Researcher: The target is a TerB family tellurite resistance protein from Myxococcia, possibly just one domain of it. Its binding site spans helices and adjoining loops, and the binder is an 86-residue miniprotein.

The target sequence is: MNVTLTETERLTFGALLRTLIRLGGYTTPDEQEVVHSVVADLIEVPLGGNVGDVLAALLERSAERYKDDESVRAAADEVTRPEAREAIYGALYEISATETITTGESSVLDWLAARWNIRIQNADIPAG

The starting binder is: MNYKNMTEEEIRALAEEQIEELLDIVDDNPDLTEEELDELEEEAYEKAAERREILIENGGDDRVEVYMAFFSVVDTINQRREELRQ

Predicted structure:
């Protein structure tokens, strides 16, 4: 189900995505194919649009808005709609799962799931 | 190379220059083959990985947008590929 994100929700997604990209790099073709597909769907980039441009702009705007890890974590509280939370979490998980999820990525996703009260399934993130 | 001890602004400026150079090659050469496009795409991925390593070495690893911008080149190359295949 598609959800149209508000600007605040998009910037929160961008901030959390920046954290994952810093941890995972995402510079290979296989990784970028997933990132572009997920971002194009979530942000509703028009067919034929340059997803790379949209992504870079989103990451830059998010960095200007949320300048450190504490503000990024606080940004999660600005997303209150359950459907936006689910869409953002699902997108971040799908991006992180392009290869084996690192410990750092798993920690961020676990924290976010707990903060947003998202039910963790066996296929998403291993439960302890 | 000349990348060590660069500021984040210098790394960004170099990346922007390199992105423009790649885009200019695509724009100025309507007769590029798919093999030549593959080589340019490979170069964009190599540059992105290189820029990430430089940012990490210079303490700027939180500026991911600098190296992620190379993937605008990849999108442009893919658009050209679709034109060739039509």
């Amino acid at each position: 189900m598609n959800v149209t994100l508000t600007e605040t929700e998009r910037l929160t997604f961008g901030a959390l995505l920046r954290t994952l990209i810093r941890l995972g790099g995402y510079t290979t073709p296989d990784e970028q194919e997933v990132v572009h597909s997920v971002v194009a769907d979530l942000i509703e980039v028009p067919l034929g649009g340059n997803v790379g441009d949209v992504l870079a702009a989103l990451l830059e705007r998010s960095a200007e808005r949320y300048k450190d890890d504490e503000s990024v974590r606080a940004a999660a509280d600005e997303v209150t709609r359950p459907e936006a939370r689910e869409a953002i979490y699902g997108a971040l998980y799908e991006i992180s799962a392009t290869e084996t999820i690192t410990t750092g990525e798993s920690s961020v996703l676990d924290w976010l799931a707990a903060r947003w009260n998202i039910r963790i399934q066996n296929a998403d993130i291993p439960a302890g | 190379m000349n990348y060590k001890n660069m500021t984040e602004e210098e790394i960004r400026a170099l990346a922007e220059e390199q992105i423009e150079e790649l885009l200019d090659i695509v724009d100025d050469n309507p007769d590029l083959t798919e093999e030549e496009l593959d080589e340019l795409e490979e170069e964009a991925y190599e540059k992105a990985a290189e820029r990430r390593e430089i940012l990490i070495e210079n303490g700027g690893d939180d500026r991911v947008e600098v190296y992620m911008a190379f993937f605008s080149v990849v999108d442009t190359i893919n658009q050209r590929r679709e034109e060739l295949r039509q």

How do they fit together?

Modeller: The structures here are computer models, and every effect on binding is a prediction from evaluating them, not a measurement. The binder's third helix lies across the target's hydrophobic Ile21 and Leu59, with Arg18 and Arg22 near one end and His36 and Asn50 near the other. Its second helix reaches the target's Gly25, Pro29 and Gln32.

Researcher: What does Tyr67Asn + Met68Tyr do in the binder's third helix?

Modeller: This mutant ranks far worse than the starting design. Originally, Tyr67 rests against the target's Ile21 and Thr27 and hydrogen-bonds to the backbone of Ile21 and Gly25, while Met68 touches Ile21 and Leu59. The mutant has no reliable docked arrangement, so its contacts cannot be read, and neither mutation can be blamed individually.

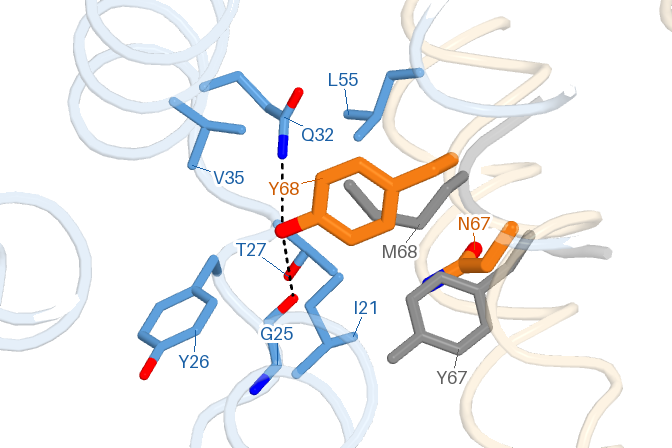
Tyr67Asn + Met68Tyr near the target's Ile21, Gly25 and Thr27, with old side chains gray, new ones orange and target residues blue. Dashes in these pictures mark polar contacts in a single prediction; the discussion ignores those that don't recur across predictions.

Researcher: What about Tyr45Asn, in the second helix?

Modeller: It is predicted to be strongly deleterious. The tyrosine lies against the target's Thr28, Pro29 and Gln32, and with asparagine the binder finds no convincing placement. A small amide probably cannot replace the broad surface of an aromatic ring, so the starting design remains the current lead.

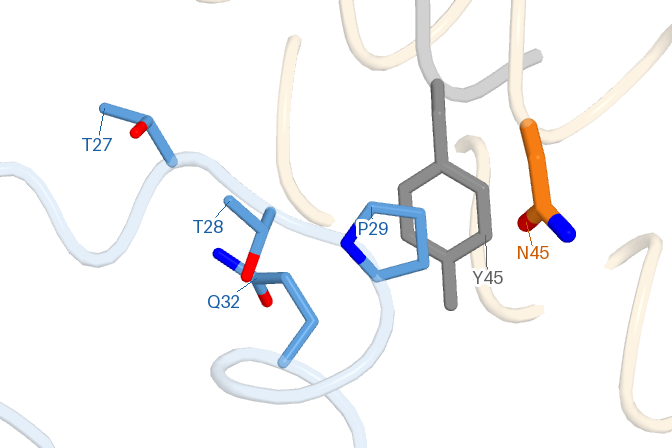
Tyr45Asn beside the target's Thr28, Pro29 and Gln32.

Researcher: And Val64Pro + Met68Tyr, both in the third helix?

Modeller: That mutant ranks better and becomes the current lead. Pro64 keeps valine's contacts with the target's Arg18, Ile21 and Arg22. Tyr68 retains methionine's contacts, extends to Leu55, and hydrogen-bonds to Gln32 and the Gly25 backbone. Nearby, the binder's Asp61 gains a salt bridge to the target's Arg22, and its Asp62 shifts a backbone hydrogen bond from Arg18 to Arg22. This comparison cannot divide the credit between the mutations.

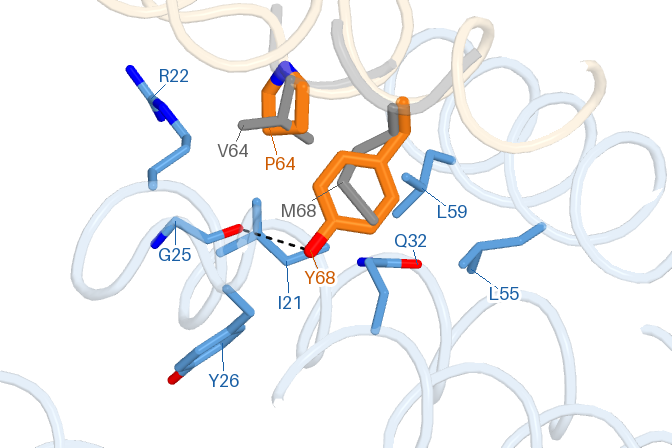
Val64Pro + Met68Tyr with the target's Ile21, Arg22, Gln32, Leu55 and Leu59.

Researcher: How does Arg52Gly + Phe71Gln compare, in the second and third helices?

Modeller: It is predicted to be neutral and is not carried forward. Glycine gives up arginine's contact with the target's Gly25 and its hydrogen bond to the Arg22 backbone. Gln71 trades the ring's packing against Thr27, Gln32 and His36 for a hydrogen bond to Gln32. The binder's Tyr68 gains contacts with the target's Val35 and Tyr26 backbone, which may offset the losses.

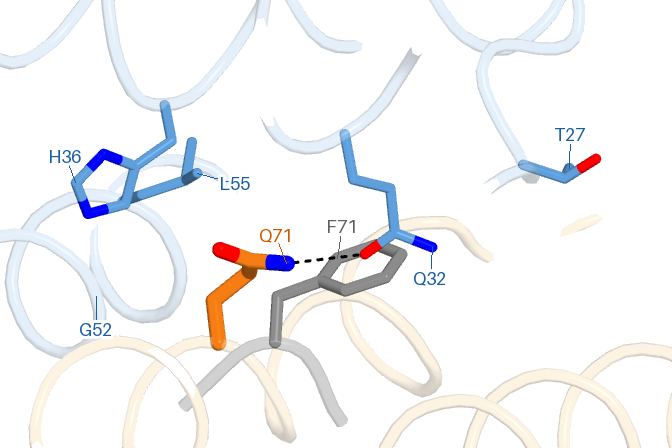
Phe71Gln near the target's Thr27, Gln32 and His36.

Researcher: Further along the third helix, what comes of Asp75Ser + Asn78Lys?

Modeller: The pair is predicted to improve binding, and both mutations join the current lead. Ser75 keeps aspartate's hydrogen bonds to the target's His36 and Gly52 backbone but lets go of Val51. Asn78 has no consistent partner, whereas Lys78 just reaches the target's Glu33 and His36. Removing a negative charge and adding a positive one may suit this acidic neighbourhood, though either mutation could be responsible.

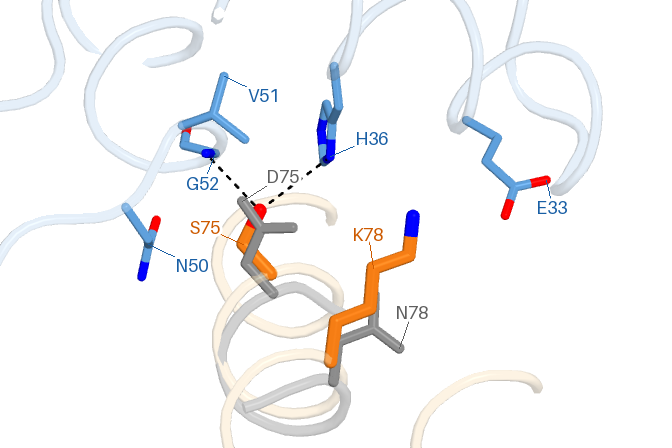
Asp75Ser + Asn78Lys with the target's Glu33, His36, Asn50 and Gly52.

Researcher: Does Arg12Glu, in the first helix, change anything?

Modeller: The mutant ranks about the same, so arginine stays. Its salt bridge to the target's Glu60 disappears, and glutamate finds no lasting partner. That ion pair seems dispensable, perhaps because water competes well for such charges.

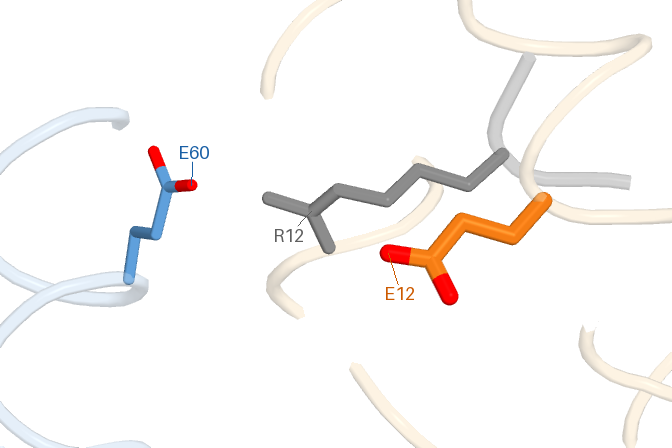
Arg12Glu and the target's Glu60.

Researcher: What happens with Pro64Val + Tyr68Phe?

Modeller: It ranks worse than the current lead. Valine touches the same target residues as proline. Phenylalanine preserves the ring's packing but, lacking a hydroxyl, loses the hydrogen bonds to the target's Gln32 and Gly25. The binder's Asp61 and Asp62 also lose their polar links to the target's Arg22. With both positions changed, the hydroxyl's own value is unresolved.

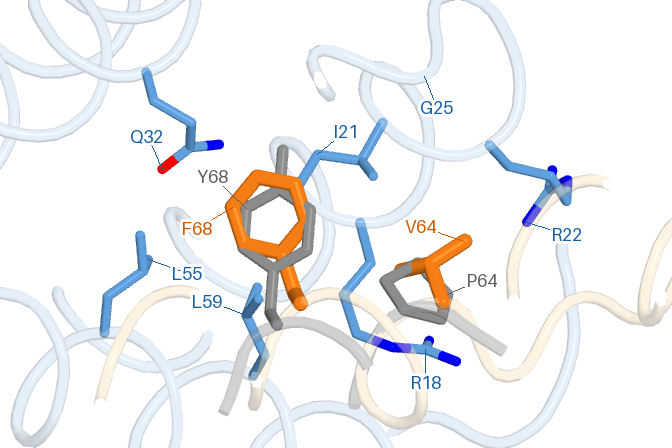
Pro64Val + Tyr68Phe near the target's Ile21, Arg22, Gly25 and Gln32.

Researcher: And Gln79Leu, late in the third helix?

Modeller: This mutation is predicted to be neutral and is not kept. Glutamine hydrogen-bonds to the target's Gly49 backbone and leans on Asn50, while leucine only brushes Asn50. That bond apparently contributes little.

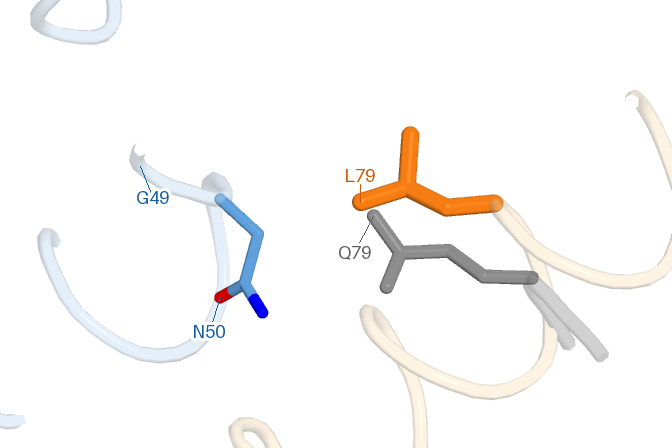
Gln79Leu beside the target's Gly49 and Asn50.

Researcher: What does Pro64Val do alone?

Modeller: It is predicted to impair binding, so proline stays. Both side chains meet the target's Arg18, Ile21 and Arg22, but with valine the binder's Asp62 loses its backbone hydrogen bond to Arg22. Proline fits well at the start of a helix, and its rigidity may position the preceding loop. This also means the Pro64Val + Tyr68Phe result need not come from phenylalanine.

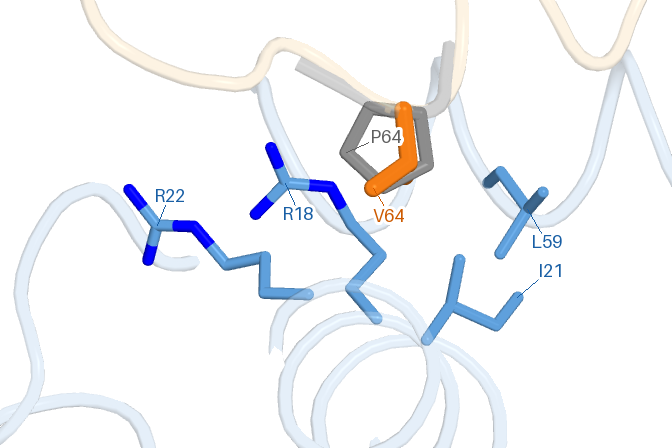
Pro64Val against the target's Arg18, Ile21 and Arg22.

Researcher: How does Tyr68Gln + Ser75Asp fare?

Modeller: The mutant ranks worse and is set aside. Gln68 still touches the target's Ile21 and Leu59 and hydrogen-bonds to Gln32, but loses Leu55 and the bond to Gly25. Asp75 recovers its contacts with the target's Val51, so that position is not short of partners. The missing ring, the restored negative charge or both could explain the decline.

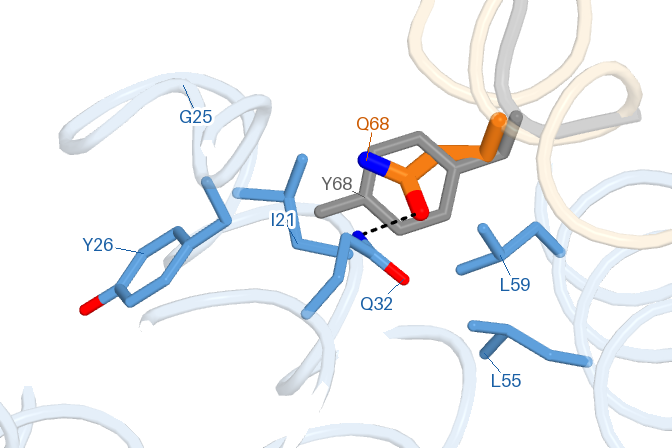
Tyr68Gln near the target's Ile21, Gly25, Gln32 and Leu55.

Researcher: What about Gly60His, in the loop before the third helix?

Modeller: It is predicted to be beneficial and enters the current lead. Neither glycine nor histidine touches the target consistently, so direct contacts do not explain the gain. An effect on the loop's shape is possible. In this lead's model, the binder's Tyr68 sits a little differently, against the target's Ile21, Val35 and Leu59, with a hydrogen bond to the Tyr26 backbone.

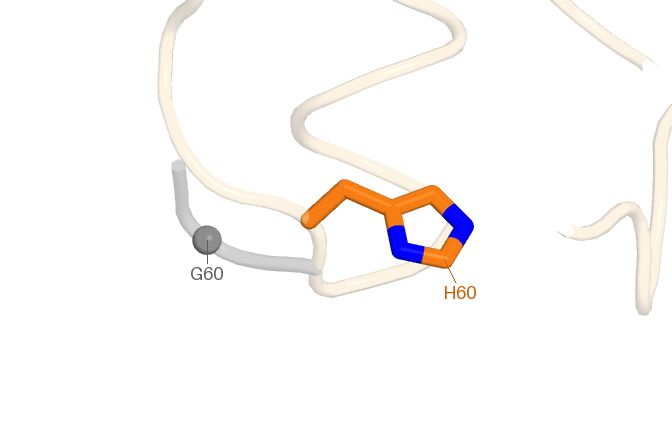
Gly60His, with the old binder overlaid on the new pose and no target residue close enough to draw.

Researcher: What is the effect of Tyr68Met?

Modeller: Methionine ranks worse, so tyrosine is retained. It reaches the target's Ile21 and Leu59 but loses Val35 and the Tyr26 hydrogen bond, and the binder's Tyr67 slips away from the target's Thr27. This single mutation suggests that hydrophobicity alone falls short here: tyrosine offers both a wide ring and a polar tip.

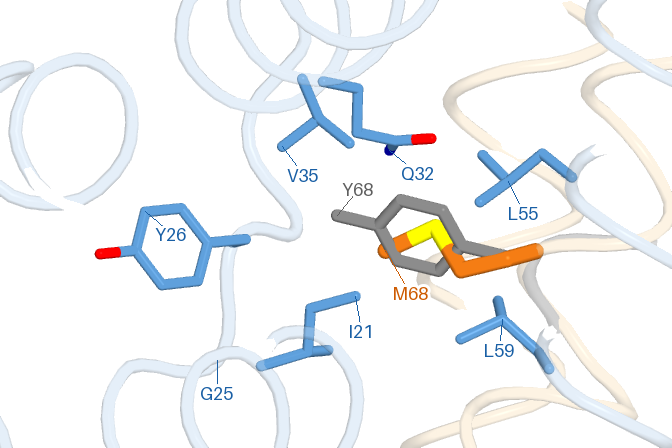
Tyr68Met among the target's Ile21, Tyr26, Val35 and Leu59.

Researcher: And Arg52Asn, in the second helix?

Modeller: It is predicted to impair binding severely and is dropped. Arginine's contact with the target's Gly25 goes, with nothing steady in its place. The binder's Asp61 also loses its salt bridge to Arg22, and its Tyr45 a backbone hydrogen bond to Gln32. Yet Arg52Gly + Phe71Gln loses the Gly25 contact and that salt bridge with a neutral result, in an earlier lead. The contacts therefore do not fully explain this large drop.

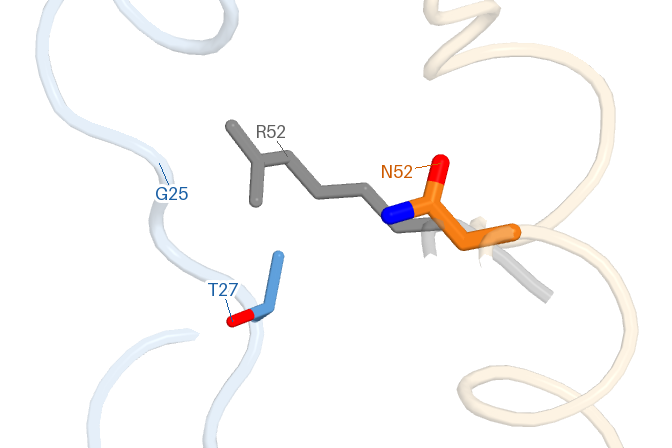
Arg52Asn near the target's Gly25 and Thr27.

Researcher: Where does Phe71Asn + Gln79Thr land?

Modeller: It ranks worse, leaving the current lead unchanged. Phe71 nestles among the target's Gln32, Val35, His36, Gly52 and Leu55, whereas asparagine keeps only Leu55 and a hydrogen bond to Gln32. Thr79 loses the bond to the target's Gly49. Since Gln79Leu is tolerated, position 71 is the likelier cause, perhaps because asparagine is too short to fill the space. The longer glutamine appears there in a neutral pair, and neither is assessed alone.

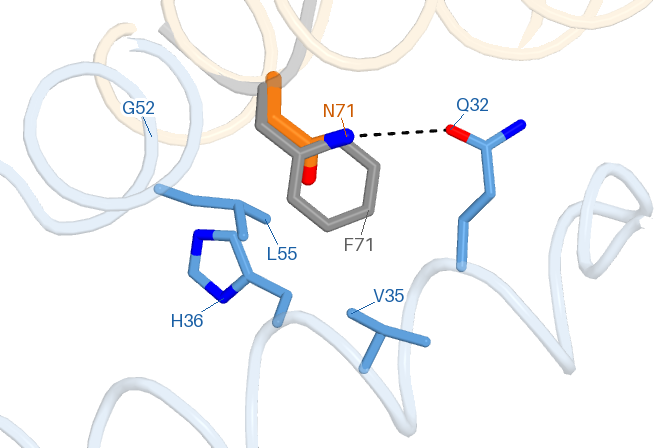
Phe71Asn surrounded by the target's Gln32, Val35, His36, Gly52 and Leu55.

Researcher: What does Ser72Lys do, in the middle of that helix?

Modeller: The ranking is essentially unchanged, and serine stays. Its hydrogen bond to the target's Asp53 gives way to lysine lying along Asp53 and Ala56. No salt bridge appears, so placing a positive charge near an acidic residue does not guarantee a gain.

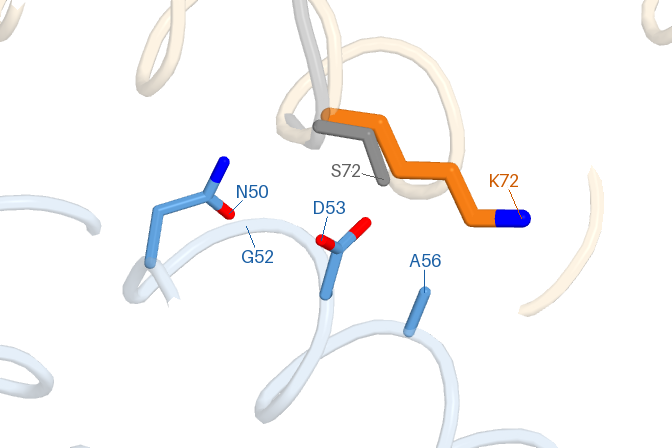
Ser72Lys beside the target's Asp53 and Ala56.

Researcher: And Tyr45Asn + Gln79Thr?

Modeller: This pair is predicted to be strongly deleterious. In the current lead, Tyr45 covers the target's Pro29, Gln32 and Glu33, hydrogen-bonding to Glu33 and, through the backbone, to Gln32. Asparagine keeps only Pro29, and Thr79 again loses the target's Gly49. Tyr45Asn alone ranks far worse in the starting design, so it is probably the main cause.

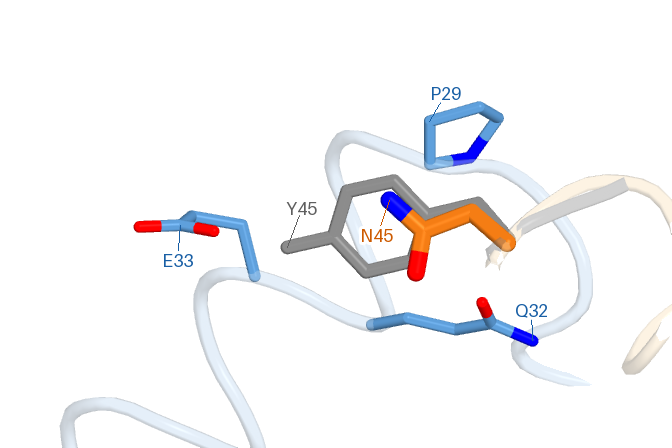
Tyr45Asn with the target's Pro29, Gln32 and Glu33.

Researcher: Which design comes out best overall?

Modeller: The one carrying Gly60His + Val64Pro + Met68Tyr + Asp75Ser + Asn78Lys. It ranks far better than the start, and its interface is predicted with confidence, now including a salt bridge from the binder's Lys78 to the target's Glu33.

Its sequence is: MNYKNMTEEEIRALAEEQIEELLDIVDDNPDLTEEELDELEEEAYEKAAERREILIENGHDDRPEVYYAFFSVVSTIKQRREELRQ

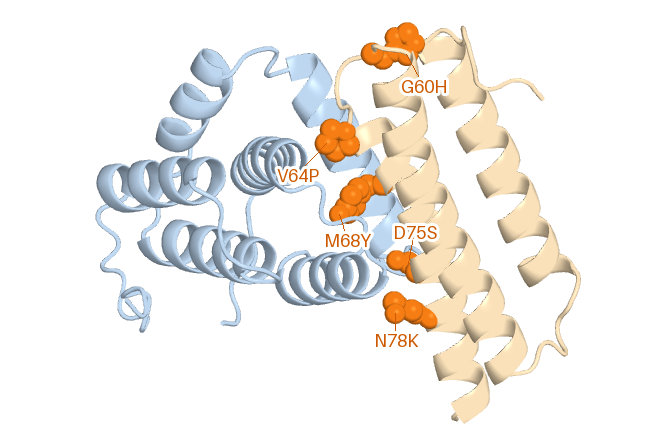
The whole final complex, with the target pale blue, the binder pale orange and side chains that differ from the start as orange spheres.

Researcher: So what does this target want from a binder?

Modeller: The predictions favor aromatic side chains at the heart of the interface. The clearest cases are the binder's Tyr45 over the target's Pro29, Gln32 and Glu33, and its Tyr68 against Ile21, Val35 and Leu59, with a hydroxyl able to reach the target backbone. The binder's Tyr67 and Phe71 extend that surface, though the evidence comes only from paired mutations, and Gln71 may be acceptable.

Around this core, the predictions favor a rigid proline at binder position 64, histidine over glycine at 60, and small, uncharged Ser75 together with positive Lys78 near the target's His36 and Glu33. Binder positions 12, 72 and 79 look more forgiving. The choices to avoid are asparagine at 45 or 52, valine at 64 and methionine at 68, and, less certainly, asparagine at 67 or 71 and glutamine at 68.